A nanobody against a copper protein: matching charge and grease on a loop surface

The surface considered here poses a mixed chemical problem. Several loops come together, and they carry acidic side chains, greasy side chains and bare glycines close to one another. A binder must bury the greasy parts without stranding the acids, and it must do so on loops that offer few deep pockets. The target is a blue (type 1) copper domain-containing protein from an unclassified Mesorhizobium, and the sequence shown may be only one domain of it. Proteins of this family typically carry electrons. The binder is a nanobody, a single antibody domain. Every structure and every binding outcome described here is computed, not measured, so whether any of these designs binds in reality is unknown.

Target sequence: MSNTVTVEIRNFAFHPARAEINPGDKVIWRNHDHMGHSALRQREPLFDTGVLLSGESSLPITFDAESDNEGFEYFCEPHPQMKGTVVSKSDK

Starting nanobody sequence: QVQLQESGGGLVQAGESLRLSCAASGGTSSISYMGWFRQAPGKEREFVASINWSSGTAYAMDFVKGRFTISRDNSKNTLYLQMNSLKPEDTAVYYCAAKKGPRLSIRTSLYDYWGQGTQVTVSS

The predicted pose of the binder on its target:
Amino acid sequence: MSNTVTVEIRNFAFHPARAEINPGDKVIWRNHDHMGHSALRQREPLFDTGVLLSGESSLPITFDAESDNEGFEYFCEPHPQMKGTVVSKSDK
Amino acid sequence: QVQLQESGGGLVQAGESLRLSCAASGGTSSISYMGWFRQAPGKEREFVASINWSSGTAYAMDFVKGRFTISRDNSKNTLYLQMNSLKPEDTAVYYCAAKKGPRLSIRTSLYDYWGQGTQVTVSS
């Protein structure tokens, strides 16, 4: 049974900044800021929430692959200095 | 086949206003967002603002927030960009664009239909 982890976007940051999940889990991003934010990764595995307006949540994104300790880094496209990581490892 | 035609560009002085229009025609039923991009000489084309075509919900980049207002007139299938307090750095070719698919995007590669562009030049 997969779990769904929510990453909260607040004050131009991802919470948690490092989301630790198991392979097969899903991640949803939810934006609490008044500005638009996104979670975009342009290296494999690719993902893109699209820009989330205030109060919006993304569709769930499934992470089937394992990552290394550095994880799957992503950023907010409208605000490229906002960064987060999804760490996908068995037995979390 | 969606066709987009911009109009309203021109030469203005800093601090003045312009209103751009983009008329959409053809098979527009699949369009989810319409928006404006711009390209200054020597720079990459960049997202300015968009509107969800069905809901009218607008989104604009921080660098134009408070100065530019995007809007639409569904009865005329027309998108507008009201540009106030223009600055020389707003000088660019402005492009109308439309996309299918449900996600709001600021990437040019995700927009399916493009106009030919209209020149806006802001002198100091």

Residues are numbered sequentially along each chain, not by an antibody scheme. In the starting model, most of the contact comes from the nanobody's CDR3. There, R103 lies against the target's T49 and G50, L104 packs on V51 and L53 and pairs backbone to backbone with V51, I106 covers E77 and P78, and R107 reaches L40 while forming salt bridges with D48 and E77. From CDR2, Y59 adds an aromatic ring over V51 and L53. Each variant below is compared with the best design so far, the parent sequence.

The first variant carries T108V, in CDR3. T108 has no steady contact with the target in the parent. The replacement leaves the predicted affinity essentially unchanged, and the parent sequence stays as it is. V108 makes no steady contact either. Y59 now also touches G36, and D62, a framework residue, touches M35, but these small gains bring no predicted benefit. A side chain that faces away from the target probably has little to offer by changing.

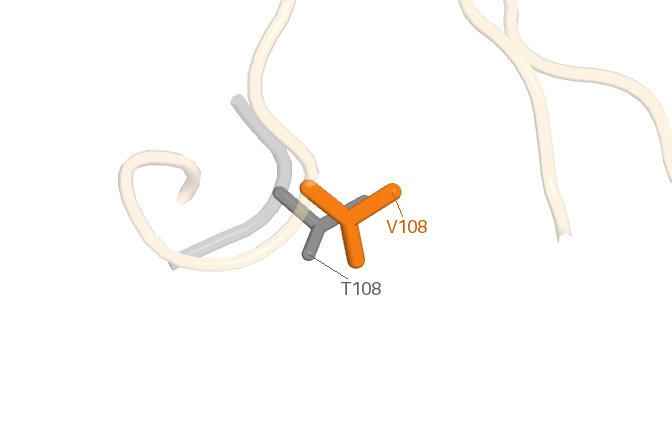
T108V, with no target residue close enough to be drawn; in these close-ups the old side chain is gray, the new one orange and the target's residues blue. Only one of the repeated predictions is pictured each time, with dashes for its possible hydrogen bonds; the discussion ignores those that don't recur across predictions.

Next come L104A and R107K together. L104 packs on V51 and L53 and pairs with the V51 backbone, while R107 bridges D48 and E77 and packs on L40. The double variant ranks far worse in silico, and the parent is kept. The model no longer places the nanobody with confidence, so its new contacts cannot be read. Alanine offers much less greasy surface than leucine, which may contribute, but the pair does not show which replacement does the damage.

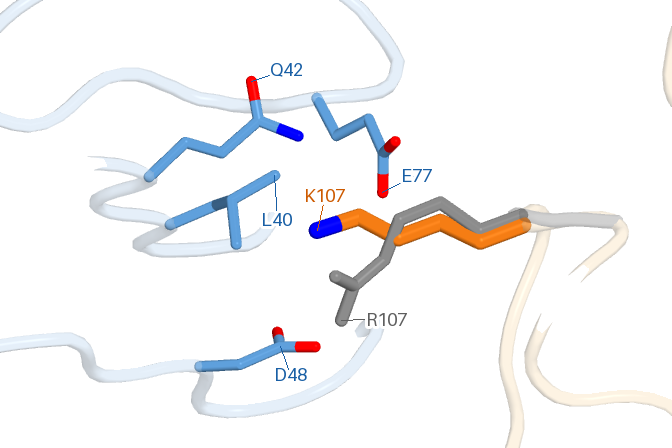
R107K laid onto the earlier design's pose, with the target's L40, Q42, D48 and E77.

Y59F and L104V are tried together on the same parent. Y59 and L104 both pack on V51 and L53, from CDR2 and CDR3 respectively, and L104 also holds the backbone pairing with V51. The variant underperforms by a wide margin in silico and is set aside. Again the predicted placement is unreliable. Both replacements are conservative, one removing a hydroxyl and the other trimming a greasy side chain, and the parent's contacts do not explain so large a predicted loss.

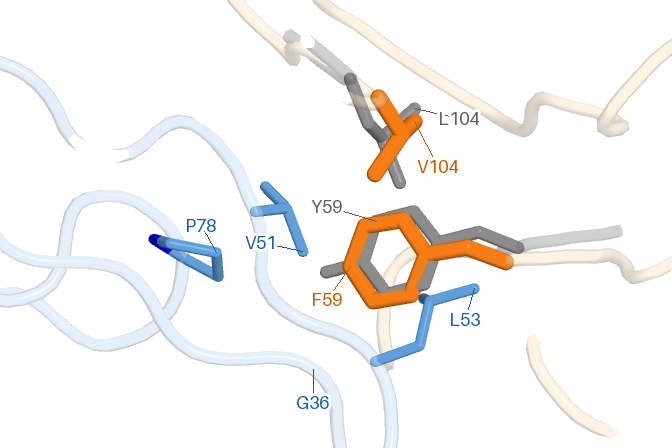
Y59F and L104V, with the target's G36, V51, L53 and P78.

The next variant combines I31T in CDR1 with R103K in CDR3. I31 has no steady contact with the target, and R103 lies against T49 and G50. This variant outperforms the parent in silico, so T31 and K103 are both carried forward. K103 still packs on T49 and G50, and its side chain now hydrogen-bonds to the backbone of D48; Y59 also touches G36. The new hydrogen bond is a plausible source of the gain, although T31, which still has no steady contact, came along with it and its share is unknown.

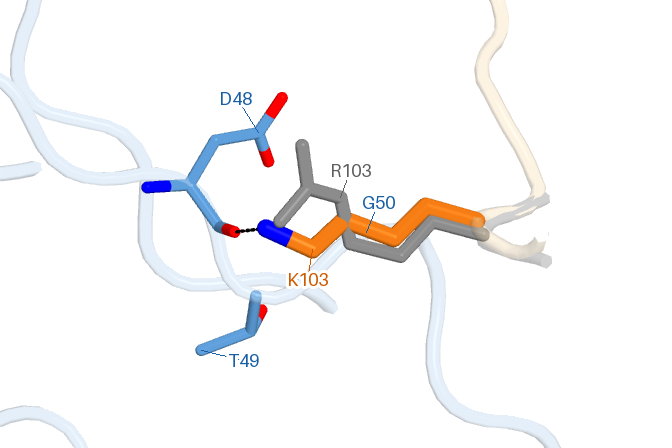
R103K, with the target's D48, T49 and G50.

From this new parent, Y59T and S105R are made together. Y59 now packs on G36, V51 and L53, whereas S105, in CDR3, only grazes E77. The predicted affinity decreases sharply, and the parent sequence remains the one with T31 and K103. No dependable pose emerges. Threonine has no aromatic ring and covers far less surface than tyrosine, which may matter here, but an arginine arrives at 105 in the same step and the two effects cannot be separated.

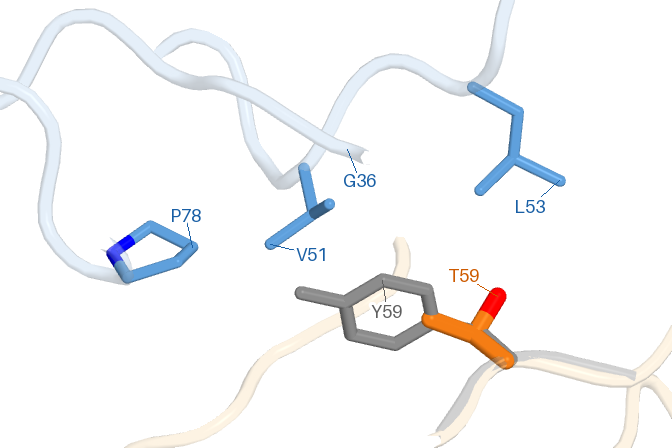
Y59T laid onto the earlier design's pose, with the target's G36, V51, L53 and P78.

L104R is tried alone. In the current parent, L104 packs on V51 and keeps its backbone pairing with that residue. The replacement ranks better in silico, and R104 joins the parent sequence. The backbone pairing survives, the arginine side chain hydrogen-bonds to the V51 backbone, and it packs on both V51 and L53 while forming a salt bridge with E56. Y59 gives up its touch on G36. Arginine's long side chain can cover greasy neighbors and still present a positive charge to an acid, which likely accounts for the predicted gain. Because nothing else changes, the credit belongs to this replacement.

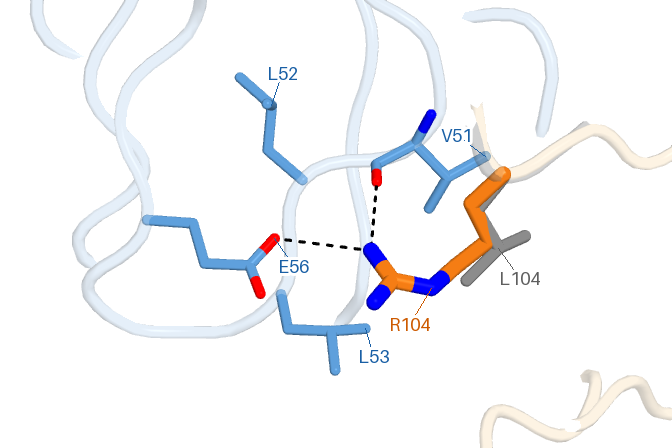
L104R, with the target's V51, L52, L53 and E56.

R104P and I106E follow as a pair. R104 holds V51, L53 and E56 as just described, and I106 packs on E77 and P78. This variant ranks far worse in silico, and the parent is unchanged. The model gives no trustworthy placement. Glutamate at 106 would bring a negative charge toward the target's own E77, a likely source of repulsion, though the loss of R104 is an equally open explanation.

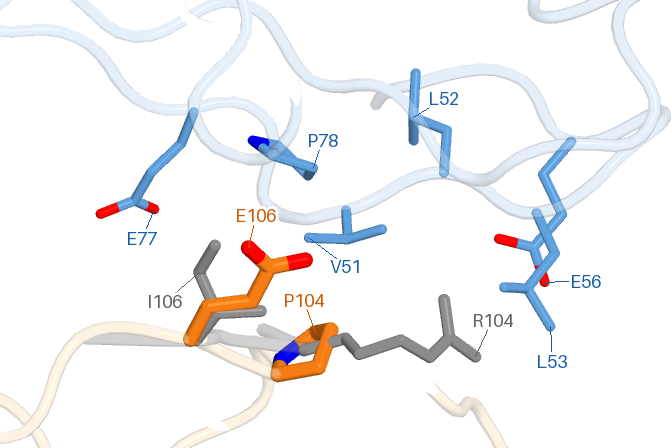
R104P and I106E laid onto the earlier design's pose, with the target's V51, L52, L53, E56, E77 and P78.

Another pair, I106R and L110F, changes two greasy residues of CDR3. I106 covers E77 and P78; L110 makes only marginal contact with D48. The outcome is a large drop in predicted affinity, so neither replacement is kept. The pose is uncertain. An arginine at 106 might have been expected to suit E77, but its charge would also replace the greasy surface that isoleucine lays on P78. The pair leaves the role of F110 unresolved.

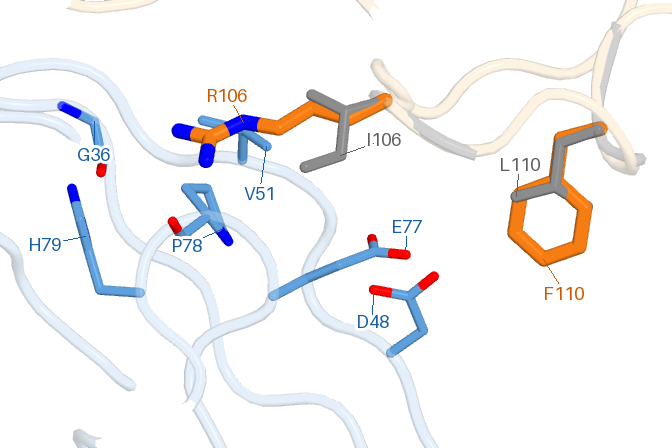
I106R and L110F laid onto the earlier design's pose, with the target's G36, D48, V51, E77, P78 and H79.

K103I and I106V are then combined. K103 packs on D48 and G50 and its side chain hydrogen-bonds to the backbone of D48, while I106 packs on E77 and P78. The variant underperforms heavily in silico, and the parent stays. Here the contacts can be read: I103 touches only T49, and V106 keeps E77 but loses P78. Isoleucine cannot make lysine's hydrogen bond or carry its charge beside D48, which probably hurts, while the shorter valine may add to the loss.

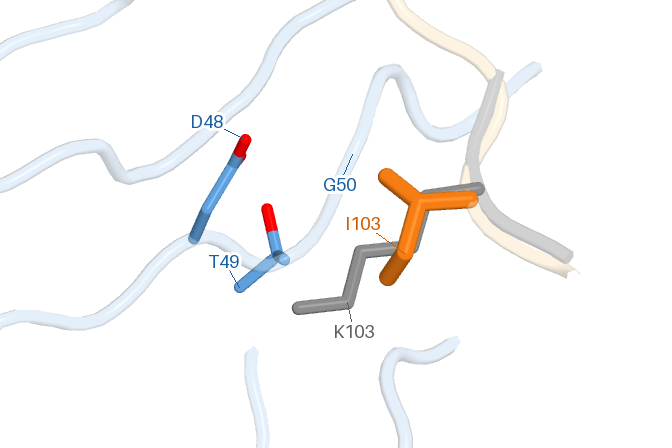
K103I, with the target's D48, T49 and G50.

K103H tests the same position by itself. The lysine it replaces touches D48 and G50 and hydrogen-bonds to the D48 backbone. Histidine ranks worse in silico, a plain loss, and the parent keeps K103. H103 packs on T49 and G50 but has no recorded contact with D48. Histidine is often uncharged near neutral pH, so it is a less reliable partner for an acidic neighbor; that fits the predicted decrease.

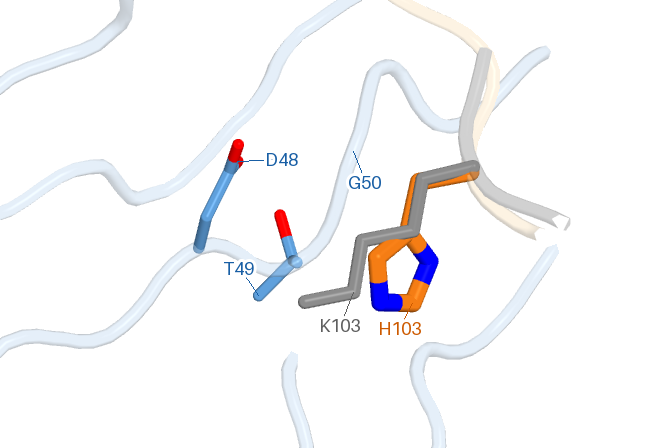
K103H, with the target's D48, T49 and G50.

Y59K and R107K come together in the next variant. Y59 packs on V51 and L53, and R107 packs on L40 and E77 and bridges both D48 and E77. Predicted affinity falls steeply, and the parent sequence is retained. No settled pose is available. Lysine at 59 swaps an aromatic ring for a charged chain over a greasy patch, a likely mismatch. At 107 the positive charge is preserved, so loss of charge cannot explain any harm done there.

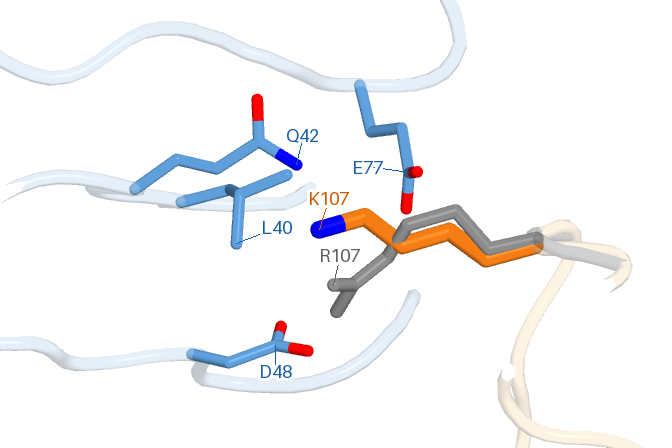
R107K laid onto the earlier design's pose, with the target's L40, Q42, D48 and E77.

R104Y and L110Y place two tyrosines in CDR3. R104 packs on V51 and L53, bonds to the V51 backbone and bridges E56; L110 only skims D48. This variant, too, ranks far worse in silico, and the parent is untouched. The model cannot settle on a placement. Tyrosine brings an aromatic surface but no positive charge to answer E56, which may be part of the problem, with the contribution of Y110 unknown.

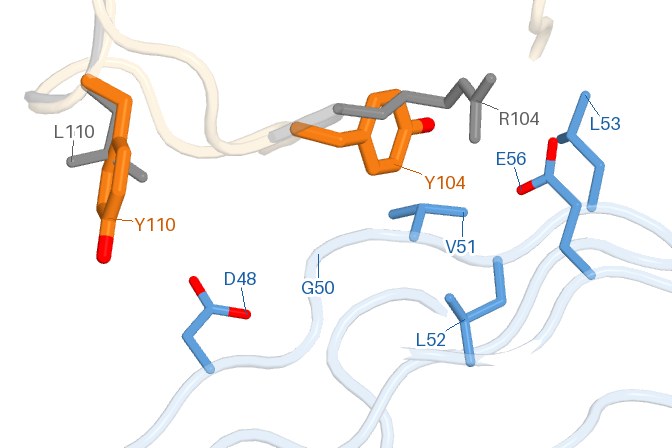
R104Y and L110Y laid onto the earlier design's pose, with the target's D48, G50, V51, L52, L53 and E56.

K103P and S105D are paired next. K103 contacts D48 and G50 and hydrogen-bonds to the D48 backbone, and S105 lies at the edge of E77. In silico the variant performs far below the parent, which stands. Its pose is not dependable. Proline removes the positive charge near D48 while aspartate adds a negative one near E77, so both changes push the local charge balance the wrong way for an acidic surface.

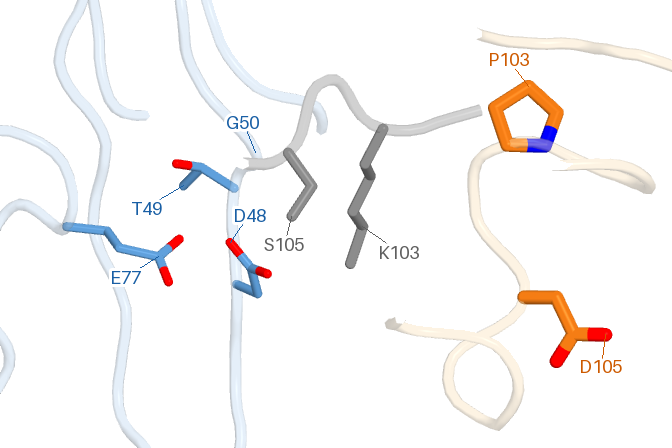
K103P and S105D laid onto the earlier design's pose, with the target's D48, T49, G50 and E77.

S105D returns, this time with R104V. R104 carries the V51, L53 and E56 contacts, and S105 still has only slight contact with E77. The predicted affinity decreases by a large margin, and the parent does not change. The new contacts are again unreadable. As in the previous pair, a positive charge disappears and a negative one appears close to target acids, which is a reasonable but unseparated explanation.

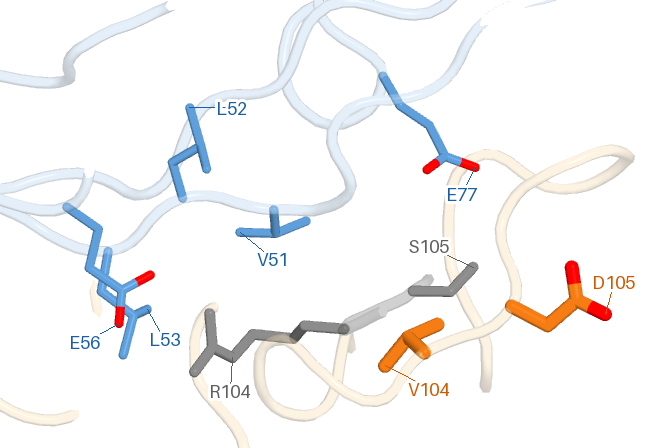
R104V and S105D, with the target's V51, L52, L53, E56 and E77.

The next variant joins K103R, which restores the starting residue at that position, to S105T. K103 packs on D48 and G50 and hydrogen-bonds to the D48 backbone; S105 barely reaches E77. The pair ranks better in silico, and R103 and T105 enter the parent sequence. R103 keeps its packing on D48 and G50 and exchanges the hydrogen bond for a salt bridge with D48, while T105 hydrogen-bonds to E77. Both changes engage an acidic residue more directly, which may underlie the gain, but its division between them is unknown.

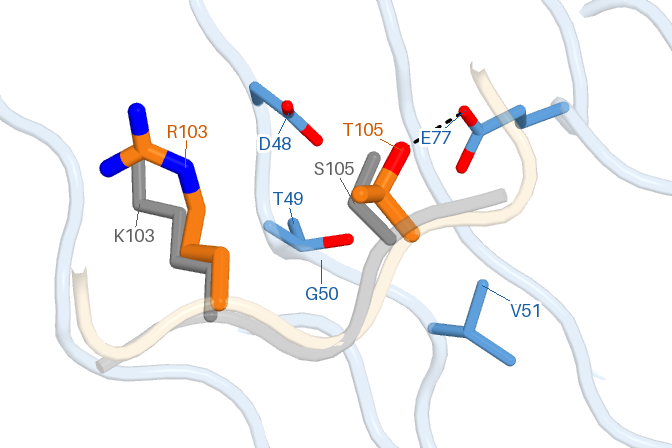
K103R and S105T, with the target's D48, T49, G50, V51 and E77.

R103I and R104I replace neighboring arginines. R103 packs on D48 and G50 and bridges D48; R104 packs on V51 and L53, bonds to the V51 backbone and bridges E56. The double variant is far worse in silico, leaving the parent as it was. No confident placement survives. Two isoleucines supply greasy bulk but no charge for D48 or E56, the likeliest reason for the predicted loss.

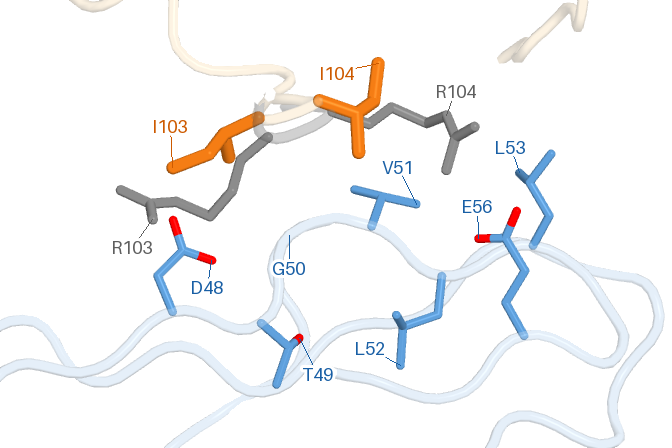
R103I and R104I laid onto the earlier design's pose, with the target's D48, T49, G50, V51, L52, L53 and E56.

Y59H and R103M are combined on the same parent. Y59 packs on V51 and L53, and R103 holds D48 and G50. Once more the prediction is a large decrease in affinity, and both original residues stay. The placement is too uncertain to show new contacts. Methionine is long and flexible but uncharged, so it cannot replace the salt bridge to D48; histidine's smaller, more polar ring at 59 may also matter.

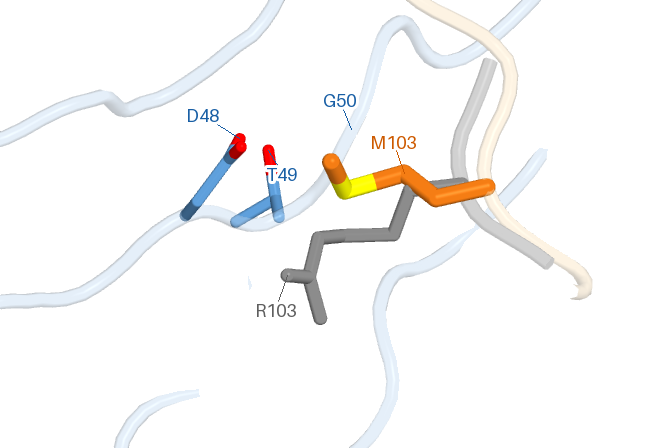
R103M laid onto the earlier design's pose, with the target's D48, T49 and G50.

R103T and I106S shorten two CDR3 side chains. R103 packs on D48 and G50 and bridges D48, and I106 packs on E77 and P78 while its backbone hydrogen-bonds to E77. The variant underperforms the parent by a wide margin in silico, and nothing is carried forward. The predicted pose is lost. Small polar side chains supply neither arginine's charge nor isoleucine's greasy surface, a likely reason, though the pair hides which absence costs more.

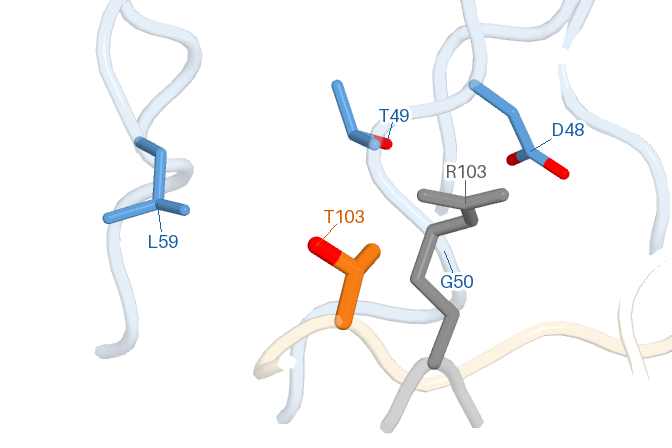
R103T, with the target's D48, T49, G50 and L59.

The overall best is therefore the parent that emerged from K103R and S105T. It differs from the starting nanobody by I31T, L104R and S105T, with R103 the same as at the start, and it ranks far better than that start in silico.

Final nanobody sequence: QVQLQESGGGLVQAGESLRLSCAASGGTSSTSYMGWFRQAPGKEREFVASINWSSGTAYAMDFVKGRFTISRDNSKNTLYLQMNSLKPEDTAVYYCAAKKGPRRTIRTSLYDYWGQGTQVTVSS

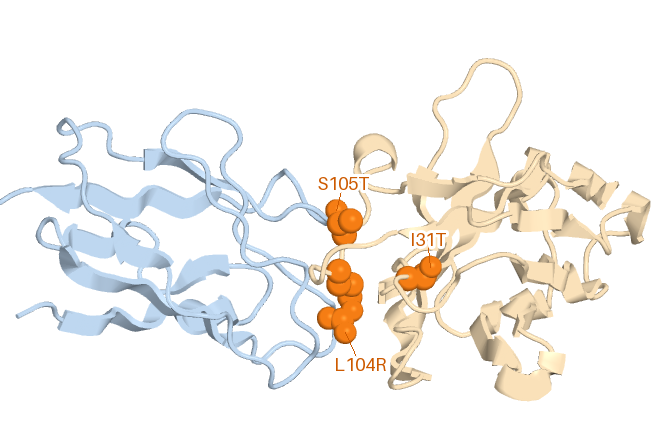
The whole final complex, target pale blue and binder pale orange, with the side chains that differ from the start as orange spheres.

What this target seems to want, as far as the predictions go, is a CDR3 that answers its acids with positive charge while still covering its greasy patches. The clearest lesson is at 104, where arginine alone improves on leucine by packing on V51 and L53 and bridging E56. Alanine, valine, isoleucine, proline and tyrosine there all appear in variants that rank far worse, though always beside a second replacement. At 103 the predictions favor a positive side chain near D48. Histidine alone is worse, and isoleucine, proline, methionine and threonine occur only in much weaker pairs. Arginine and lysine each appear in improved designs, but always with another change, so the choice between them stays open.

R107 is best left alone: it serves both D48 and E77, and even lysine, which keeps the charge, appears only in variants that fare far worse. Position 106 favors a greasy isoleucine over E77 and P78; valine, serine, glutamate and arginine all sit in poor pairs. At 105, threonine belongs to an improved pair and hydrogen-bonds to E77, whereas aspartate and arginine accompany large losses. In CDR2, the predictions favor tyrosine at 59 over V51 and L53, with phenylalanine, threonine, lysine and histidine all found in failing combinations. The framework's D62 adds support by packing on M35 and hydrogen-bonding to H79.

Positions without firm contact teach less. T108V is neutral, T31 arrived with another change, and phenylalanine or tyrosine at 110 appears only in weak pairs. The predictions advise against adding negative charge near E77, removing positive charge near D48 or E56, and stripping greasy surface from 59 or 106. Since many of these warnings rest on paired replacements, single changes at 59, 105, 106 and 107 would be the most informative next comparisons.